The target was ribonuclease HII from Pelagibacter ubique, possibly just one domain of it.

Target sequence: MKILAGVDEVGRGSLIGPVYAAAVILNNSIDKKLLKDSKTLTKDKREELEKYIKKNSIWAIGQASTKEIEKINILHASLLAMKRAILKLKIKPSLVLIDGNKLPDLKNYKLEYVIKGDQKIPSISAASIIAKVSRDKFITKLSKEFNNYGWDTNSGYGTKEHLKAIKQFGITKYHRKTFSPISDLL

Starting minibinder sequence: SEEEEKLKNALMFKAAELASAPDDPDWDDVERKLRRFVKKIAKTDDQKRFLEKAAREFVRQARERSQ

A model of the two together, with the target as the first chain:
């Protein structure tokens, strides 16, 4: 039986928080035309699409913490998050297609990478959407506790306003200390 | 065939639902419920045999991964 999973990650370029990954096996009945580039959708539309995908797929989320990013760097933390997502799937995929150009170290699975896979492969596009919505919800929750950094709009990325807030209020325990410009302040 | 793929897809999603128990699943119960589901959706004896084989494989793999 051929069971295809798509995998993507989000949050690699953010200055704060964990990197997230999702693994998704789509129901054959899903309307693949609805799987749009998540970057062009409004927040509300993306959340609606995420709910539709979750209802019509077998999915799992993996993450790697800020501490893990500091220990093993962002590349390996991203791969670890992907590995965790794949291992949490309730159905074992016979083929896993992974966005990007690197593969996690995962025995007993058939893995292939797909450059720009989120644009080419529906299950990778779905994984991108789930990972994005999931991480954004977590970051928004943090923004209520740490409300001077604009995280609810910038998702922790290094916007002008985020960098200005870092200079004014300092870093938090969620800032990735090894990332420039954070590392320049320490 | 297209019909067999649709039935197998439905069975796969049923298996995933049953495997989502909060604790260790009772795998004998999961298999029993999958066989009951096969009886519900299969229209021919050939379809029943095909789906029963797929159901056993889903459970076997899930048991192996839970160890």
């Amino acid at each position: 039986m051929k069971i295809l999973a798509g995998v993507d990650e989000v949050g690699r370029g953010s200055l704060i928080g964990p990197v997230y990954a999702a693994a998704v096996i789509l129901n054959n009945s899903i309307d693949k035309k609805l799987l749009k580039d998540s970057k062009t959708l409004t927040k509300d539309k993306r959340e609606e699409l995420e709910k539709y995908i979750k209802k019509n797929s077998i999915w799992a989320i993996g993450q790697a913490s800020t501490k893990e990013i500091e220990k093993i760097n962002i590349l390996h933390a991203s791969l670890l998050a992907m590995k965790r997502a794949i291992l949490k799937l309730k159905i074992k995929p016979s083929l896993v297609l992974i966005d990007g150009n690197k593969l996690p170290d995962l025995k007993n699975y058939k893995l292939e990478y797909v450059i720009k896979g989120d644009q080419k492969i529906p299950s990778i596009s779905a994984a991108s959407i789930i990972a994005k919505v999931s991480r954004d919800k977590f970051i928004t929750k943090l923004s209520k506790e740490f409300n001077n950094y604009g995280w609810d709009t910038n998702s922790g990325y290094g916007t002008k306003e985020h960098l200005k807030a870092i200079k004014q209020f300092g870093i938090t325990k969620y800032h990735r200390k090894t990332f420039s410009p954070i590392s320049d302040l320490l | 065939s297209e019909e067999e793929e649709k039935l197998k897809n439905a069975l796969m999603f049923k298996a995933a639902e049953l495997a989502s128990a909060p604790d260790d699943p009772d795998w004998d119960d999961v298999e029993r419920k999958l066989r009951r589901f096969v009886k519900k959706i299969a229209k021919t004896d050939d379809q029943k045999r095909f789906l029963e084989k797929a159901a056993r494989e889903f459970v076997r793999q899930a048991r192996e991964r839970s160890q």

Every structure and outcome here came from computational prediction, and none was measured in an assay.

## Round 1: S20->W

When it came to S20->W, predicted binding got worse. S20 sat in a binder loop and only grazed the target's K90. With tryptophan there, the binder could not be placed reliably on the target, so there were no new contacts to read. The large indole ring may have been hard to accommodate at this edge, and the starting design remained the incumbent.

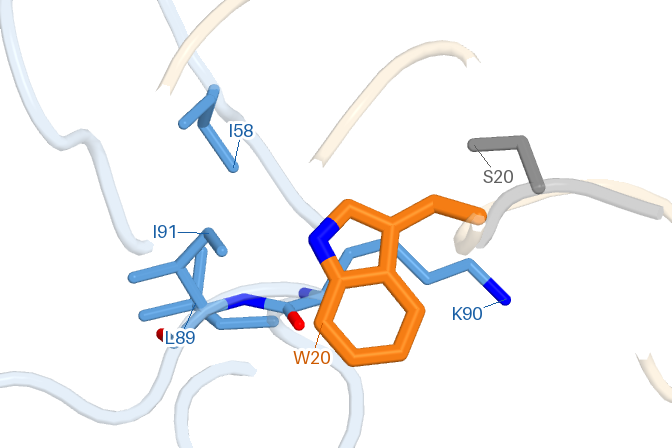
S20->W laid onto the earlier design's pose near target I58, L89, K90 and I91, with the old side chain in gray, the new one in orange and target residues in blue. Throughout, dashed lines are the polar contacts of just the one model drawn; only those that persist from model to model count as bonds in the text.

## Round 2: F13->W

With F13->W in place, the target was predicted to be engaged less well than by the incumbent. F13, on the binder's first helix, lay against target L26, N27, N56, S57 and I58, where a strand and a helix meet a loop. Tryptophan kept the aromatic character, but its binding mode was uncertain. The fused rings were plausibly too bulky for the space, and F13 stayed.

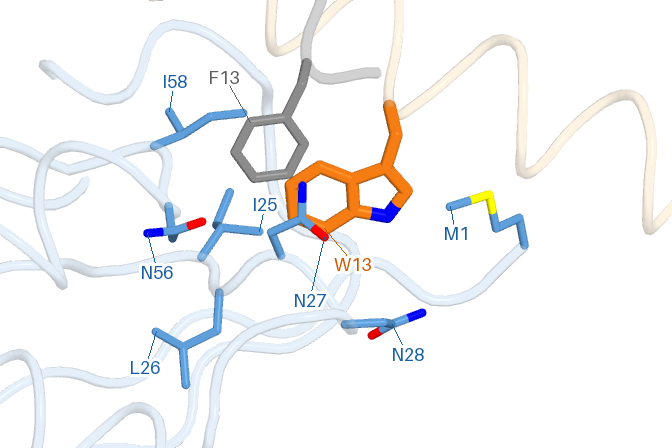
F13->W shown with target M1, I25, L26, N27, N28, N56 and I58.

## Round 3: F58->M

F58->M did not appreciably move predicted binding. On the binder's third helix, F58 had rested against target I91, whereas the methionine reached target M1. A flexible, nonpolar side chain seemed able to trade one hydrophobic partner for another at little cost. With nothing gained, the incumbent kept F58.

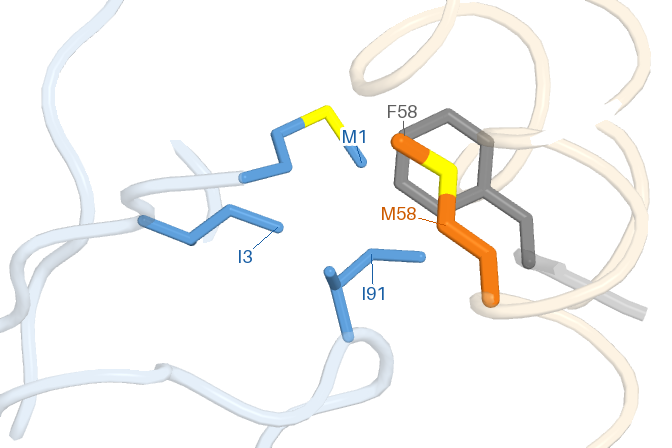
F58->M shown with target M1, I3 and I91.

## Round 4: A15->R

For A15->R, the prediction was weaker binding. A15, on the first helix, made only glancing contact with target I91, and the arginine variant had no dependable docked structure. A long, charged side chain probably suited this hydrophobic neighbor poorly, though size and charge could not be told apart as causes. The swap was dropped.

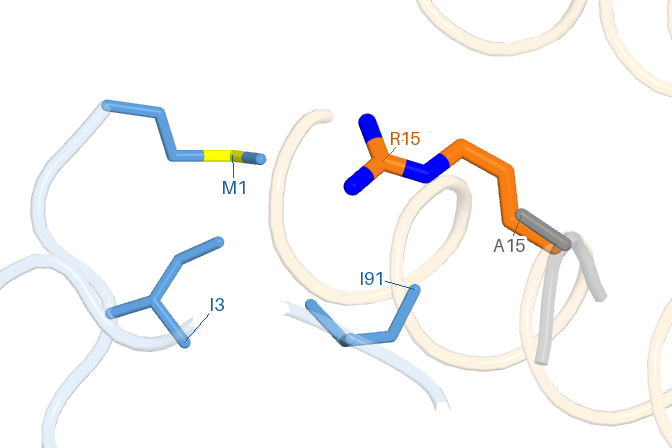
A15->R shown with target M1, I3 and I91.

## Round 5: A19->T

With A19->T, the binder was expected to hold the target less well than the incumbent did. A19 lay a turn further along the first helix, just within reach of target K90. Although threonine was a modest increase in size, the modelled complex became unreliable. Its branched side chain is less favorable in a helix than alanine, which may have mattered, but the contacts offered no explanation. A19 was retained.

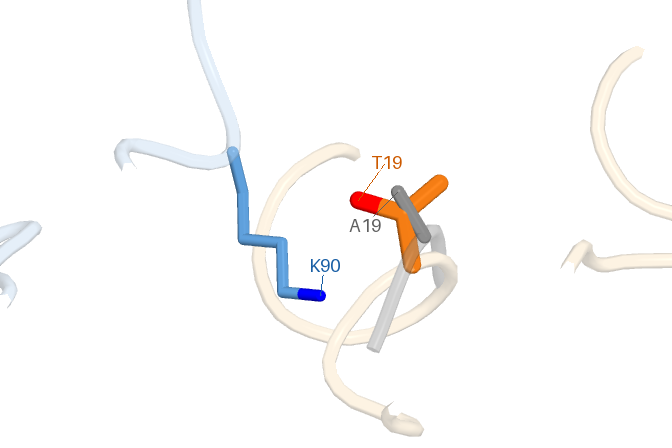
A19->T laid onto the earlier design's pose beside target K90.

## Round 6: R65->Q

R65->Q impaired predicted binding. From the third helix, R65 had formed hydrogen bonds to the backbone of target L87 and L89 and to target Y109, while lying against target K92. The glutamine variant could not be positioned with confidence.

Arginine is well suited to the end of a target helix, where its long reach and multiple hydrogen bond donors can serve exposed backbone carbonyls. The shorter, neutral glutamine presumably could not sustain that network, and R65 stayed.

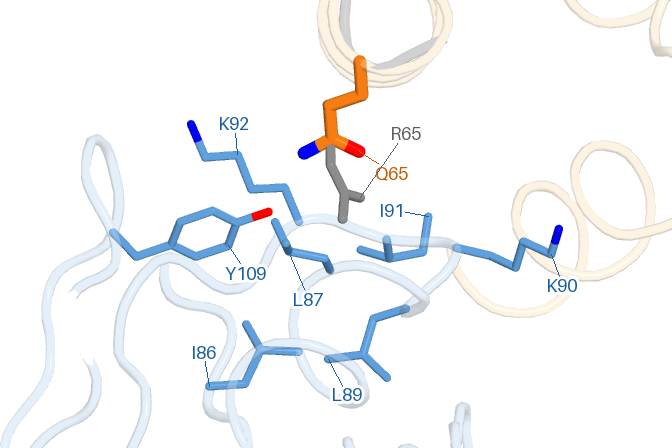
R65->Q laid onto the earlier design's pose among target I86, L87, L89, K90, I91, K92 and Y109.

## Round 7: F13->S

As for F13->S, computed binding declined. Serine removed the ring that had covered the target surface from L26 and N27 across to I58, and no trustworthy complex emerged. Taken with the tryptophan result, this suggested that the site wanted a side chain of intermediate size, with serine leaving too much of it empty. The incumbent was unchanged.

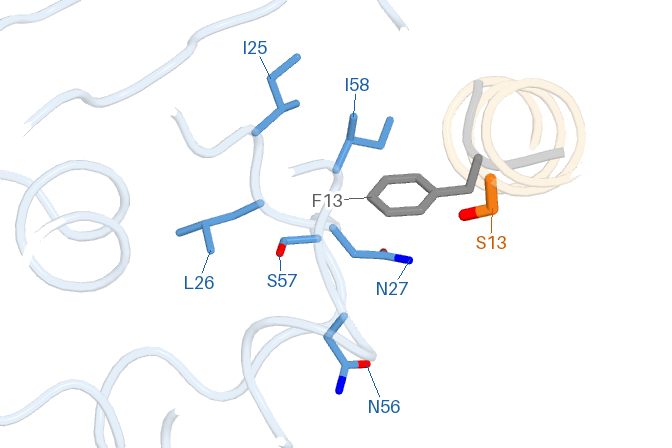
F13->S laid onto the earlier design's pose against target I25, L26, N27, N56, S57 and I58.

## Round 8: N9->Q

With N9->Q in place, the target was predicted to be engaged about as well as by the incumbent. N9, on the first helix, had hydrogen bonded to target N27 and to the backbone of target N28, and also leaned against N28. Glutamine kept both interactions with N28 but met N27 without a hydrogen bond. That bond therefore looked dispensable, or at least replaceable by simple contact. The longer amide was not adopted.

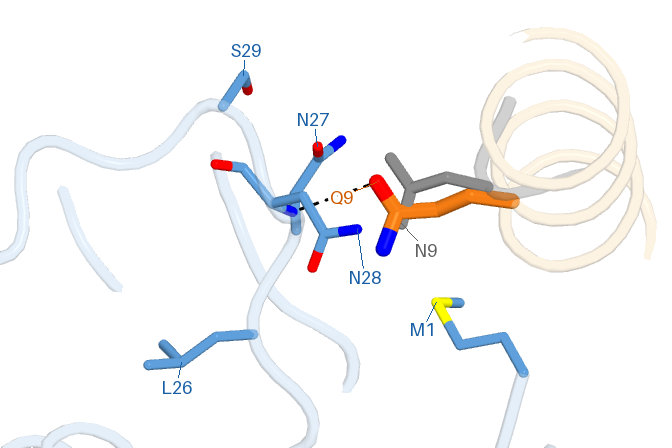
N9->Q shown with target M1, L26, N27, N28 and S29.

## Round 9: N9->Y

N9->Y greatly improved predicted binding. Tyrosine gave up the asparagine's hydrogen bonds to the target's N27 and N28. Instead it lay against target M1 and N28 and formed a hydrogen bond to the backbone of target L26. The likely advantage was a broad ring that could cover nonpolar surface while still offering a polar group to the strand.

The rest of the interface shifted too. Binder E5 met target M1, binder F13 reached target I25, and binder Q61 gained a hydrogen bond to the backbone of target K92. Meanwhile, F13 lost target N56 and binder A16 lost target I91. Some of the gain may have come from this reseating. The Y9 design became the incumbent.

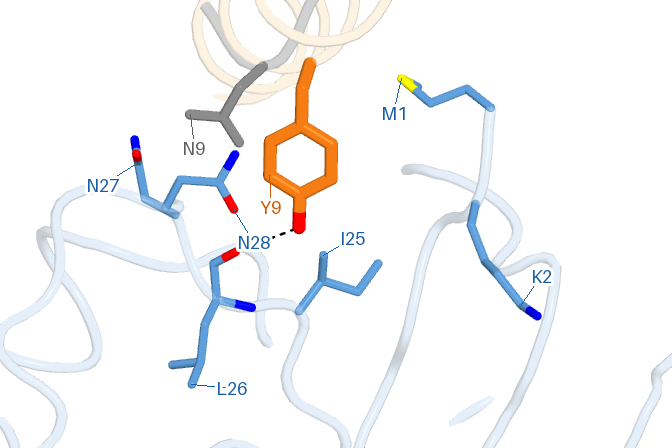
N9->Y shown with target M1, K2, I25, L26, N27 and N28.

## Round 10: F58->Y

When it came to F58->Y, predicted binding got much worse. In the new incumbent, binder F58 touched both M1 and I91 of the target. Adding a hydroxyl left the complex without a credible arrangement. The polar tip may have been forced between hydrophobic side chains with no hydrogen bond partner, a problem that methionine would not have posed. F58 was kept.

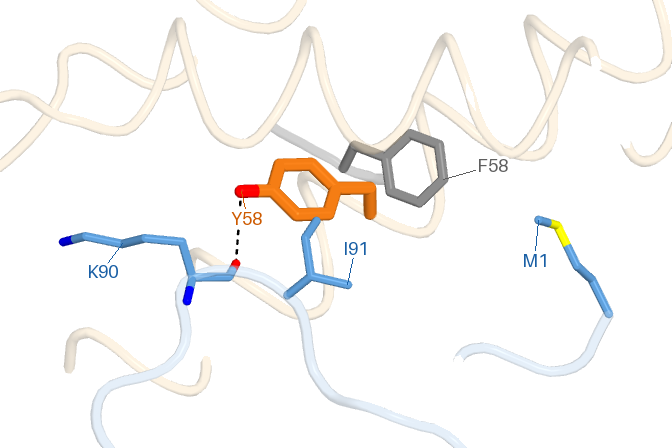
F58->Y shown with target M1, K90 and I91.

## Round 11: F13->H

With F13->H, modelled binding stayed about level with the incumbent's. F13 had contacted target I25, L26, N27, S57 and I58, while histidine merely brushed I58. Binder Y9 left target M1 and L26 to lie against target S57 and hydrogen bond to its backbone. Binder K8 gained a hydrogen bond to the backbone of target K2, and binder E5 lost target M1.

These rearrangements may have offset the lost packing. A medium-sized ring was thus tolerated where tryptophan and serine had not been, although those were tried before Y9 was available to compensate. The incumbent kept F13.

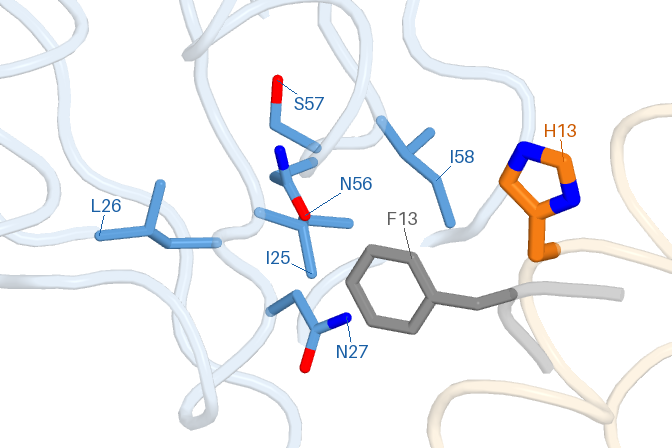
F13->H shown with target I25, L26, N27, N56, S57 and I58.

## Round 12: F58->L

F58->L weakened predicted binding. Where the phenyl ring had spanned target M1 and I91, leucine made only marginal contact with I91. Further along the third helix, Q61 and R65 lost their hydrogen bonds to the backbone of target K92 and I86, respectively.

Hydrophobicity alone was evidently not enough. Methionine had reached M1 in the earlier background, so the shorter, branched leucine may have lacked the necessary length. The swap was set aside.

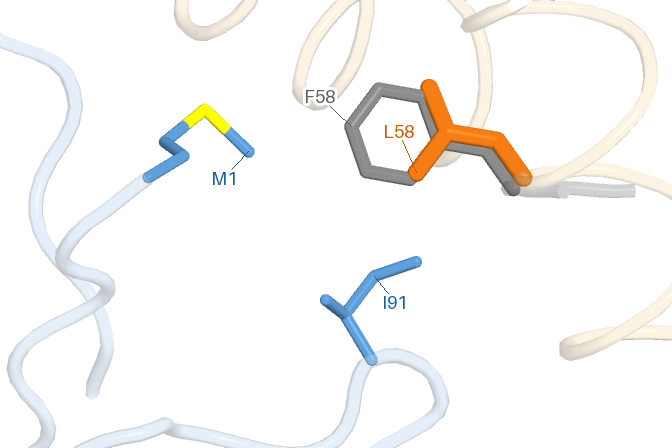
F58->L shown with target M1 and I91.

## Round 13: A62->I

For A62->I, the prediction was far stronger binding. A62, on the third helix between F58 and R65, had scarcely reached target K90. Isoleucine settled against both K90 and I91, probably filling a gap with nonpolar surface that suited the isoleucine and the aliphatic stem of the lysine.

Binder R65 lost its hydrogen bond to the backbone of target L87, but the added packing apparently outweighed it. The design carrying Y9 and I62 became the incumbent.

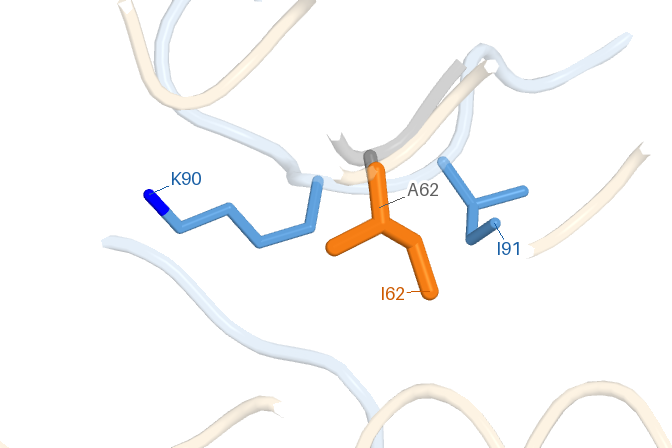
A62->I shown with target K90 and I91.

## Round 14: Y9->N

With Y9->N restoring the original residue, the target was predicted to be engaged less well than by the incumbent. The tyrosine's packing against target M1 and N28 and its hydrogen bond to the L26 backbone gave way to faint contacts with M1, N27 and N28. Binder M12 picked up target M1, without making up the difference. This reversal indicated that tyrosine still contributed when I62 was present, and Y9 stayed.

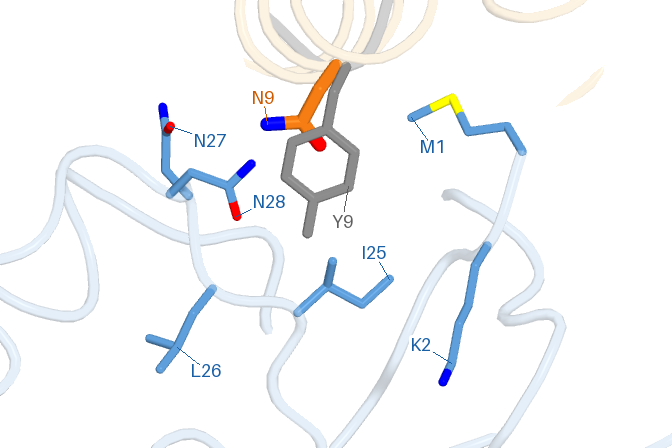
Y9->N shown with target M1, K2, I25, L26, N27 and N28.

## Round 15: K8->A

K8->A left predicted binding essentially where it was. On the first helix, both lysine and alanine touched target M1, and the only loss elsewhere was the contact between binder Q61 and target I91. The lysine's charge and length appeared to add little. Alanine brought no advantage either, so K8 remained.

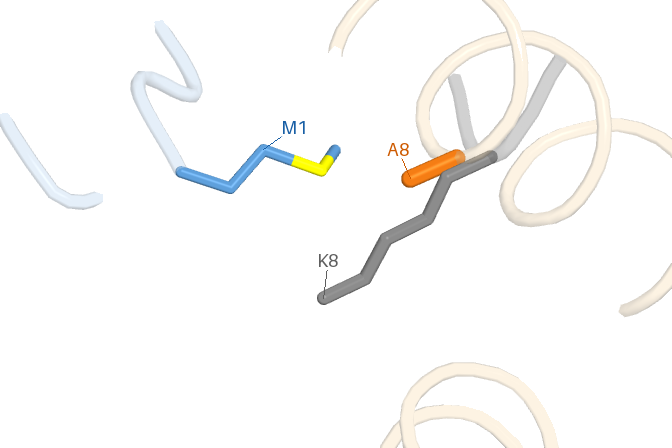
K8->A shown with target M1.

## The resulting design

The best design carried N9->Y and A62->I. It was predicted to bind far better than the starting design, with a confidently modelled interface.

Final sequence: SEEEEKLKYALMFKAAELASAPDDPDWDDVERKLRRFVKKIAKTDDQKRFLEKAAREFVRQIRERSQ

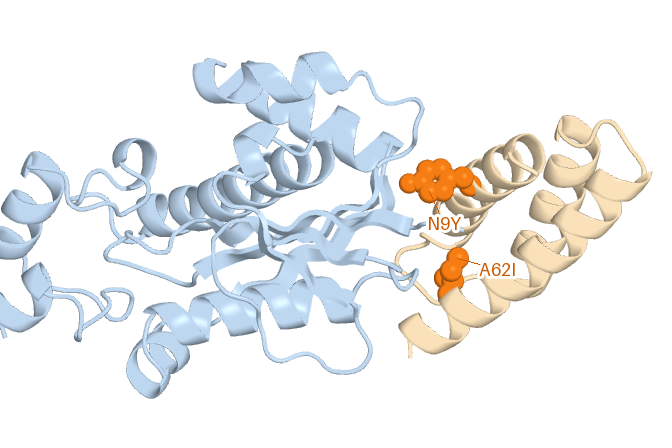
The whole final complex, with the target in pale blue, the binder in pale orange and the side chains that differ from the start as orange spheres.

## What the target wanted

The predictions favored a binder that covered the target's hydrophobic M1, I3, I25, I58 and I91 with its first and third helices and made hydrogen bonds to the backbone on either side. On the first helix, they preferred tyrosine at position 9 to asparagine, with the side chain reaching target M1, N28 and the L26 backbone. Position 13 suited a medium-sized ring: phenylalanine made the fuller contact, and histidine was tolerated alongside Y9. Binder M12 and A16 added hydrophobic contacts but were never varied, while position 8 accepted alanine as readily as lysine.

On the third helix, the predictions favored a nonpolar side chain with enough reach at position 58, either phenylalanine or, in the starting background, methionine. They also favored isoleucine at 62, against target K90 and I91, and arginine at 65, bonding to the target's L89 backbone and Y109. Binder Q61 and S66 supplied further hydrogen bonds that were not tested directly.

The swaps to avoid, on these predictions, were tryptophan or serine at 13, tyrosine or leucine at 58, and glutamine at 65. A small residue near the target was not always an invitation to grow: added bulk paid off at 62, but arginine at 15, threonine at 19 and tryptophan at 20 all lowered predicted binding.